Researcher: The target is a DUF317 domain-containing protein from Acidithiobacillus, possibly just one domain of it.

Target sequence: MPSLDTRSRIMPGYTPDLFAGLDVPDVAAARVSENNPRCFAQDSCHWERHDLDGDTWWEIGIGRDAAGYHWTAGFRHNTGGRSGPVFILQNPAETFSEARHRAIVVLLRALSASYSDCDKGARDRLRKSVLAQG

Starting minibinder: SKKKYYFYEWSLHPFDDEEELEEFIEELKEDLEELKKEAEKKGFKLEYVKDGEIIELTLSLLTPKKDDGKKIIKDQEELSKKLIKIVEKYKNR

Computed backbone of the complex, before any changes:
Amino acid sequence: MPSLDTRSRIMPGYTPDLFAGLDVPDVAAARVSENNPRCFAQDSCHWERHDLDGDTWWEIGIGRDAAGYHWTAGFRHNTGGRSGPVFILQNPAETFSEARHRAIVVLLRALSASYSDCDKGARDRLRKSVLAQG
Amino acid sequence: SKKKYYFYEWSLHPFDDEEELEEFIEELKEDLEELKKEAEKKGFKLEYVKDGEIIELTLSLLTPKKDDGKKIIKDQEELSKKLIKIVEKYKNR
């Protein structure tokens, strides 16, 4: 069962006005992937997964290390999708909320692209779900 | 009548600014051209996207043929590993 992380914690120095309404989960340090040394192992990252009906879902992945918060975003529907690893950035986000925001912006841009009439409905439903959470 | 298309995309965000992306494309252009040709044989496009502060490398496939996902996933995985190695080559120069 997918779920959002624990609500309630506010990081020191966080200003709600910048990222109002976002919870800040306690993210454990990520582990580098054995197969891709520039990426974090997926099972060591924090994933925010949102399932719609059928095979339709979207997700955000965030990997934390000493340098900050690294991110990726993806989605799937029955006629396509997008994925990608959490790449180890040189200049990652300083906060979880900032990383999450970057991932949301990427999702919205990718979901705004039009490939055919048959996938527009699924992309619109995904976009609405992402906007409701971001 | 409208044709049904299937879209599969894999993406990576390895760079923080446009200058880094442009330097990467120039310095690794031979490696990237070789990967682009391999990707095209498999039906994928390798693209570099700049849109404001969003900087992406993407491998995408748009096809009228539905697949069970296994071949597309295998090809995408193979191509993505090579793209990551090219990015790593740039980062370690």

What is the site like?

Modeller: The target's stretch from Thr79 to Ser83 offers a strand edge that pairs with the binder's first strand. Around it lie charged Arg38, Arg82 and Arg109 and hydrophobic Trp71, Pro85, Phe87 and Val106. All structures and binding effects here are computed from how a structure prediction model judges the interface, not measured.

Researcher: Is the mutant with F7Y, D51N and K91Q deleterious to binding?

Modeller: Yes, it is predicted to be. In the parent sequence, binder Phe7 pairs with the target's strand and rests on its Tyr115, while Asp51 meets target Arg109 and Lys91 hydrogen-bonds to target Gln90. The mutant has no reliable placement, so the cause is unclear.

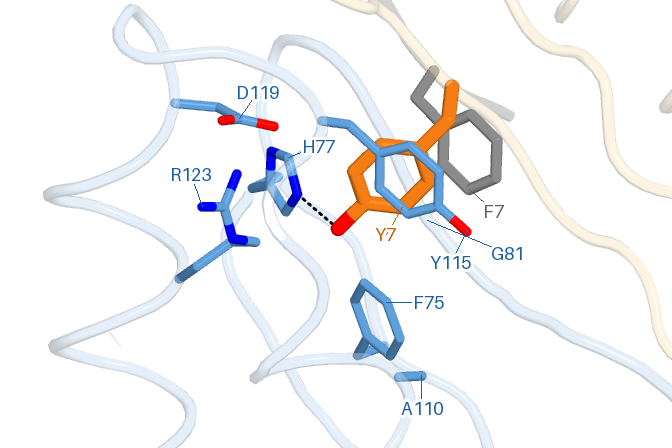
F7Y near target Phe75, His77 and Tyr115, with the old side chain gray, the new one orange and target residues blue. These views use one predicted model apiece and draw its polar contacts as dashes; the description keeps to bonds found in a majority of the models.

Researcher: Take D51N and K91Q without F7Y. Does binding drop?

Modeller: Yes, predicted binding drops sharply, with no dependable pose. Removing Lys91's charge beside target Arg38 looks sensible, but lysine also packs there, and Asn51 gives up a charge complementary to Arg109. Either replacement could be responsible.

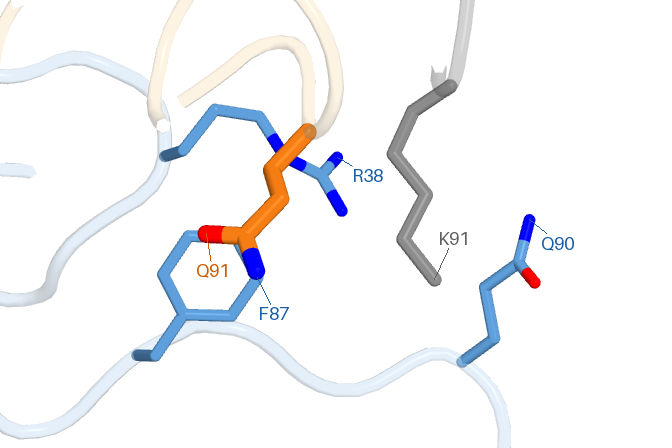
K91Q overlaid on the parent's pose, near target Arg38, Phe87 and Gln90.

Researcher: True or false: E9K with E20D would favor binding.

Modeller: False; the prediction disfavors it. Binder Glu9, on the pairing strand, forms a salt bridge with target Arg82, whereas helical Glu20 only grazes target Gln90. The new arrangement is uncertain, but lysine facing arginine plausibly turns attraction into repulsion.

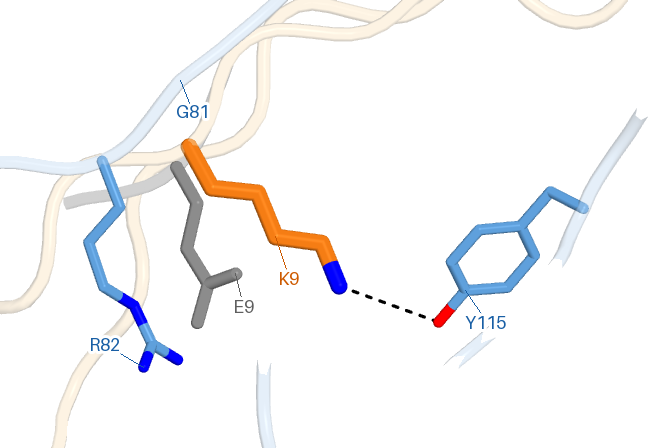
E9K beside target Gly81, Arg82 and Tyr115.

Researcher: Do K4M and F7M weaken or strengthen the grip?

Modeller: They weaken the modelled grip greatly, leaving no trustworthy pose. Binder Lys4 lies in a loop against target Thr79. At position 7, flexible methionine may support the paired strand less well than a flat ring, though both replacements are suspects.

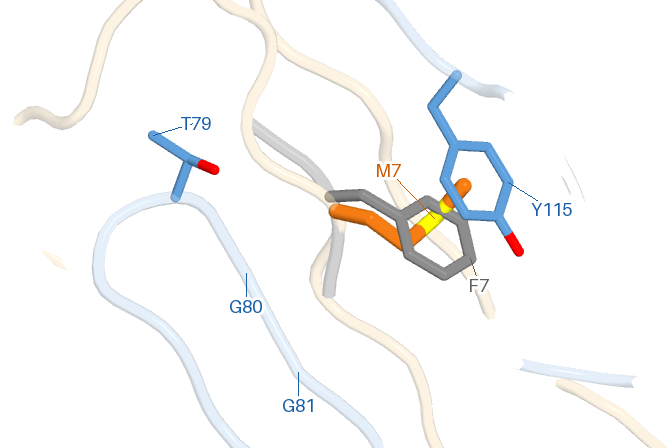
F7M overlaid on the parent's pose, by target Thr79, Gly81 and Tyr115.

Researcher: Y8R, E9R and E20W: gain, loss or wash?

Modeller: A predicted loss, with the placement unresolved. Binder Tyr8 and Glu20 only brush the target, so Glu9 has the most to lose. Its replacement again puts positive charge toward target Arg82, and the new Arg8 adds more near target Arg76.

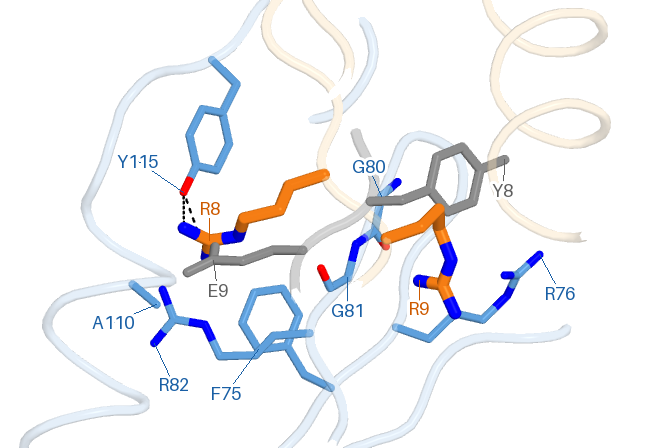
E9R and Y8R near target Arg76, Arg82 and Tyr115.

Researcher: Are P14S, D16L and E56D harmful together?

Modeller: Yes, severely so in the prediction, which settles on no pose. In the binder's loop, Pro14 sits on target Phe87 and Asp16 hydrogen-bonds to target Asn91, which leucine's side chain cannot do. Glu56, on the third strand, bridges target Arg82 and Arg109, and aspartate may fall short.

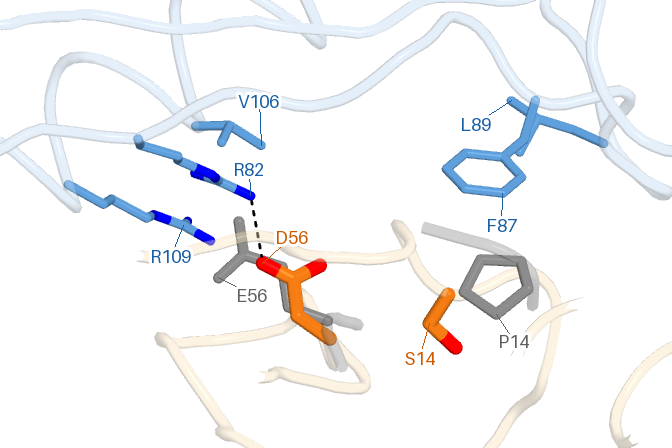
E56D and P14S with target Arg82, Phe87 and Arg109.

Researcher: Does binding fall with K4N, S11D and P14T?

Modeller: Yes, computed binding falls steeply, and the docking is uncertain. Binder Ser11 pairs with target Ser83 and hydrogen-bonds to Arg82. Aspartate might seem to suit an arginine, but it is a poor strand former. Packing by binder Lys4 and Pro14 is also at stake.

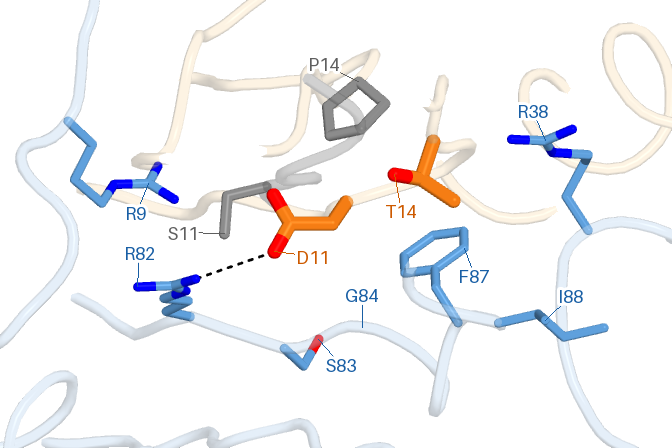
S11D and P14T near target Arg82, Ser83 and Phe87.

Researcher: True or false: W10F with I54L would help.

Modeller: False; they are predicted to hurt badly, with no credible pose. Binder Trp10 covers target Gly84 and Pro85, and Ile54, on the third strand, meets the target helix at Val105 and Val106. Both replacements stay hydrophobic, which suggests that size or shape matters.

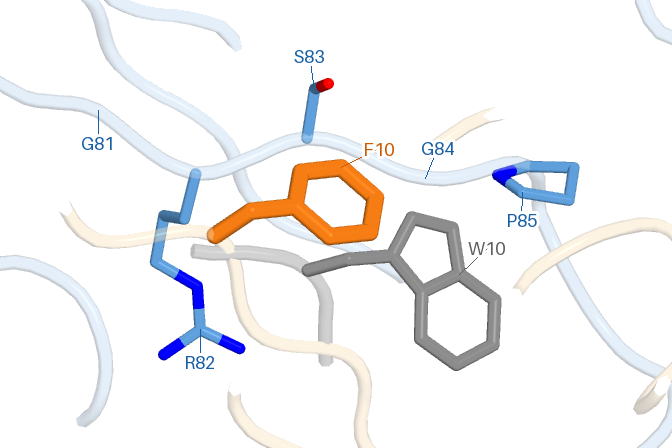
W10F beside target Ser83, Gly84 and Pro85.

Researcher: Do H13Y and L28V loosen or tighten the hold?

Modeller: They tighten the predicted hold greatly, and this mutant becomes the parent sequence. Like histidine, the binder's loop residue Tyr13 lies against target Trp71 and Val106 and hydrogen-bonds to Arg82. Its larger ring may fill that spot better. Binder Phe7 also gains packing on target Phe75 and His77, and Glu9 a hydrogen bond to Tyr115. Helical position 28 makes no lasting target contact either way, but could contribute through the fold.

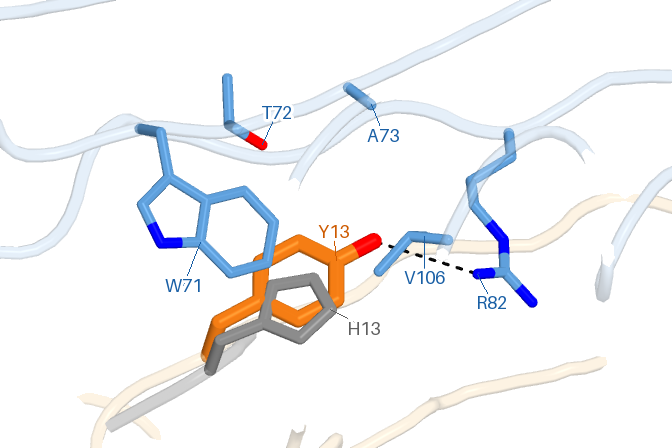
H13Y among target Trp71, Thr72, Arg82 and Val106.

Researcher: On that parent, are W10F, P14N and E20D a gain, loss or wash?

Modeller: A computed loss. Binder Asn14 stays on target Phe87 and adds a hydrogen bond to the Ile88 backbone, while Asp20 gains a salt bridge with target Arg38. But Phe10 merely skims Ser83 instead of covering Gly84 and Pro85. The pose shifts, and binder Phe7 leaves Phe75, His77 and Gly80. The lost packing seems to outweigh the new contacts.

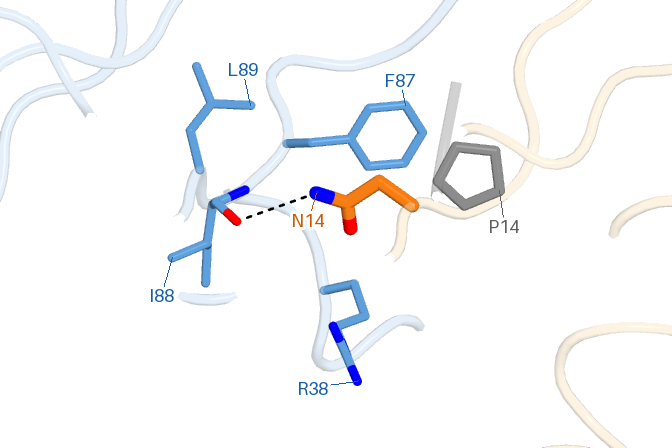
P14N near target Arg38, Phe87 and Ile88.

Researcher: Is K4Q with W10L detrimental?

Modeller: Yes, heavily so by prediction, and no clear pose emerges. Leucine offers target Gly84 and Pro85 much less surface than the binder's tryptophan, a likely cost, though replacing Lys4 beside target Thr79 may matter too.

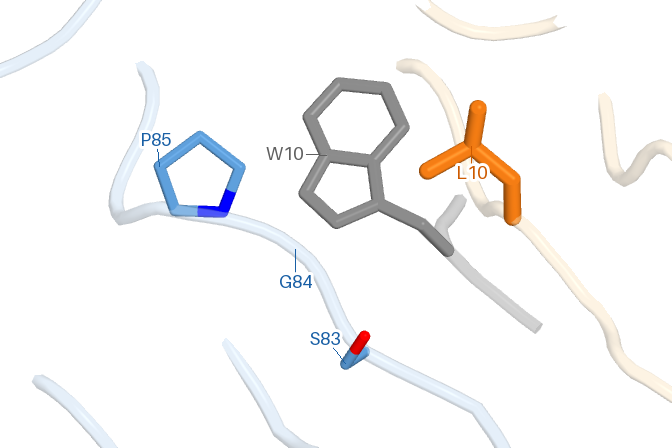
W10L next to target Ser83, Gly84 and Pro85.

Researcher: Judge Y13L with P14N: does binding decline?

Modeller: Yes, expected binding plunges, and the placement is unreliable. Leucine lacks both the ring that binder Tyr13 sets against target Trp71 and the hydroxyl available to Arg82. Losing proline may also loosen the loop over target Phe87.

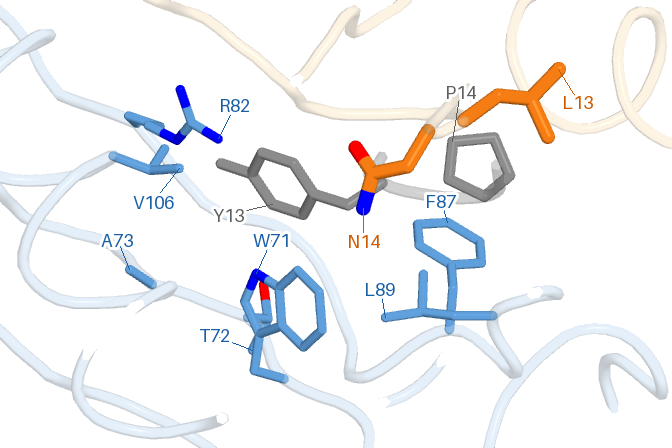
Y13L and P14N by target Trp71, Arg82, Phe87 and Val106.

Researcher: True or false: W10F, Y13L and I84V would improve binding.

Modeller: False; predicted binding is far weaker, with no firm pose. Binder Ile84, on the second helix, only lightly touches target Asn36, Cys39 and Pro85. Shrinking both Trp10 and Tyr13, which pack more closely, is the likelier explanation.

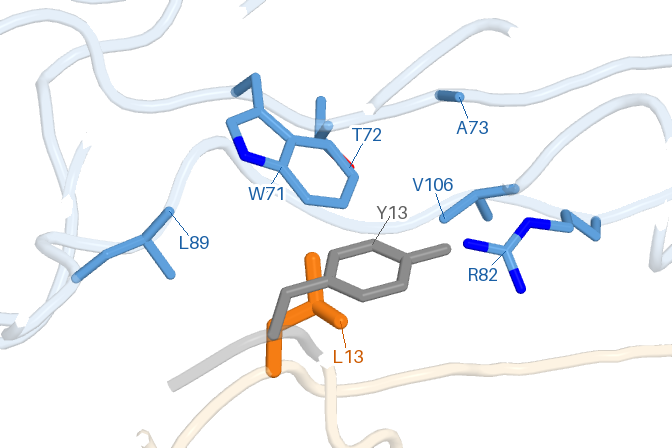
Y13L near target Trp71, Arg82 and Val106.

Researcher: Do Y5Q, Y6Q and Y13R weaken or strengthen the interaction?

Modeller: They weaken it drastically in the model, which cannot place the binder with confidence. Binder Tyr6 leans on target Thr79 and Tyr5 skirts it, and both lose their rings. Arg13 would also bring positive charge to a partly hydrophobic spot beside target Arg82.

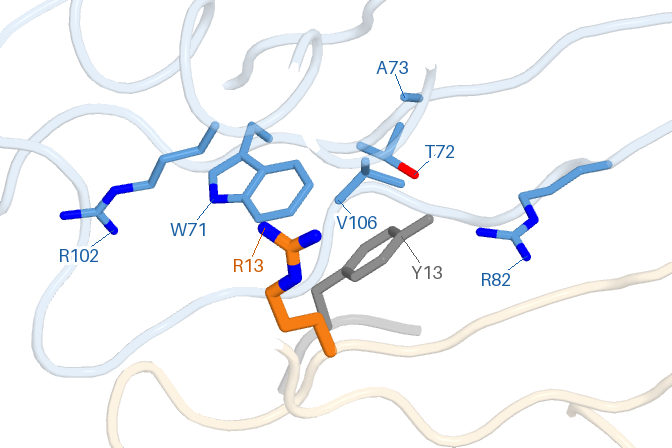
Y13R overlaid on the parent's pose, near target Trp71, Arg82 and Arg102.

Researcher: Y6S, F7W and I54L: gain, loss or wash?

Modeller: A large predicted loss, without a convincing pose. Binder Phe7 nestles among target Phe75, His77 and Tyr115, where tryptophan may be too bulky. Serine offers Thr79 little surface, and leucine alters the branching with which binder Ile54 fits target Trp71, Arg102, Val105 and Val106. Their effects cannot be separated.

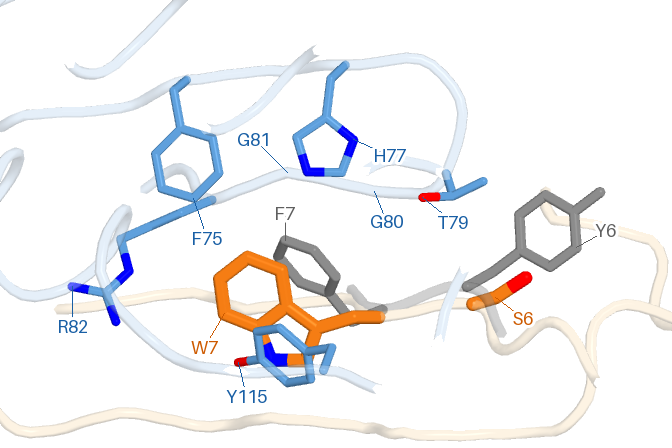
F7W and Y6S overlaid on the parent's pose, by target Phe75, His77, Thr79 and Tyr115.

Researcher: Are F7Y, D51N and E88V deleterious?

Modeller: No, they are predicted to be advantageous, and all are carried forward. Binder Asn51, on the second strand, hydrogen-bonds and packs with target Arg109, which aspartate hardly reached in this parent. Helical Val88 rests on target Pro37, where glutamate lay against Arg38, and binder Ile84 gains packing on Asn36 and Pro37, suggesting a snugger helix. Tyr7 keeps the strand pairing and Tyr115 contact but leaves Phe75 and His77, while binder Glu9 loses its hydrogen bond to Tyr115 and Leu62 its packing there. No single replacement can take the credit. F7Y and D51N fared poorly alongside K91Q, so either that replacement or the earlier background may explain the difference.

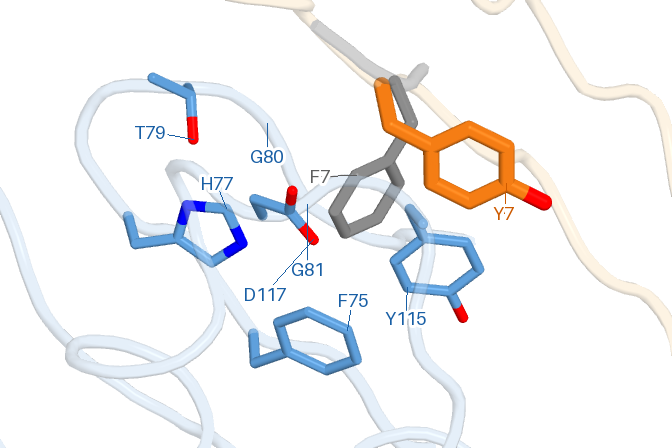
F7Y near target Phe75, His77, Thr79 and Tyr115.

Researcher: Which design is best overall?

Modeller: That last mutant, which adds F7Y, H13Y, L28V, D51N and E88V to the start. Its interface is confidently modelled, and its predicted binding is far better than the starting design's.

Final sequence: SKKKYYYYEWSLYPFDDEEELEEFIEEVKEDLEELKKEAEKKGFKLEYVKNGEIIELTLSLLTPKKDDGKKIIKDQEELSKKLIKIVVKYKNR

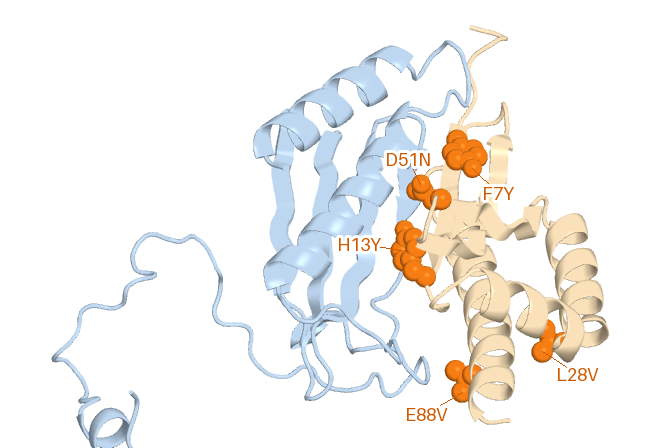
The final complex, with the target pale blue, the binder pale orange and side chains that differ from the start as orange spheres.

Researcher: So what does this target want from a binder?

Modeller: The predictions favor a strand whose positions 7, 9 and 11 pair with the backbone of target Thr79, Gly81 and Ser83. Along it, they favor phenylalanine or tyrosine at 7 against Tyr115, tryptophan at 10 over Gly84 and Pro85, and tyrosine at 13 against Trp71 and Val106. Target Arg82 is served by binder Glu9, Ser11, Tyr13 and Glu56, and Arg109 by polar Asn51. Hydrophobic support comes from binder Leu12, Pro14 and Val87 on Phe87, Ile54 on the target helix, and Ile84 and Val88 on Pro37.

They disfavor mutants with positive charge facing Arg82, smaller side chains at 10, leucine at 13 or 54, or replacements of Pro14 or Lys91. Since the replacements always come in groups, each single-position preference remains an inference.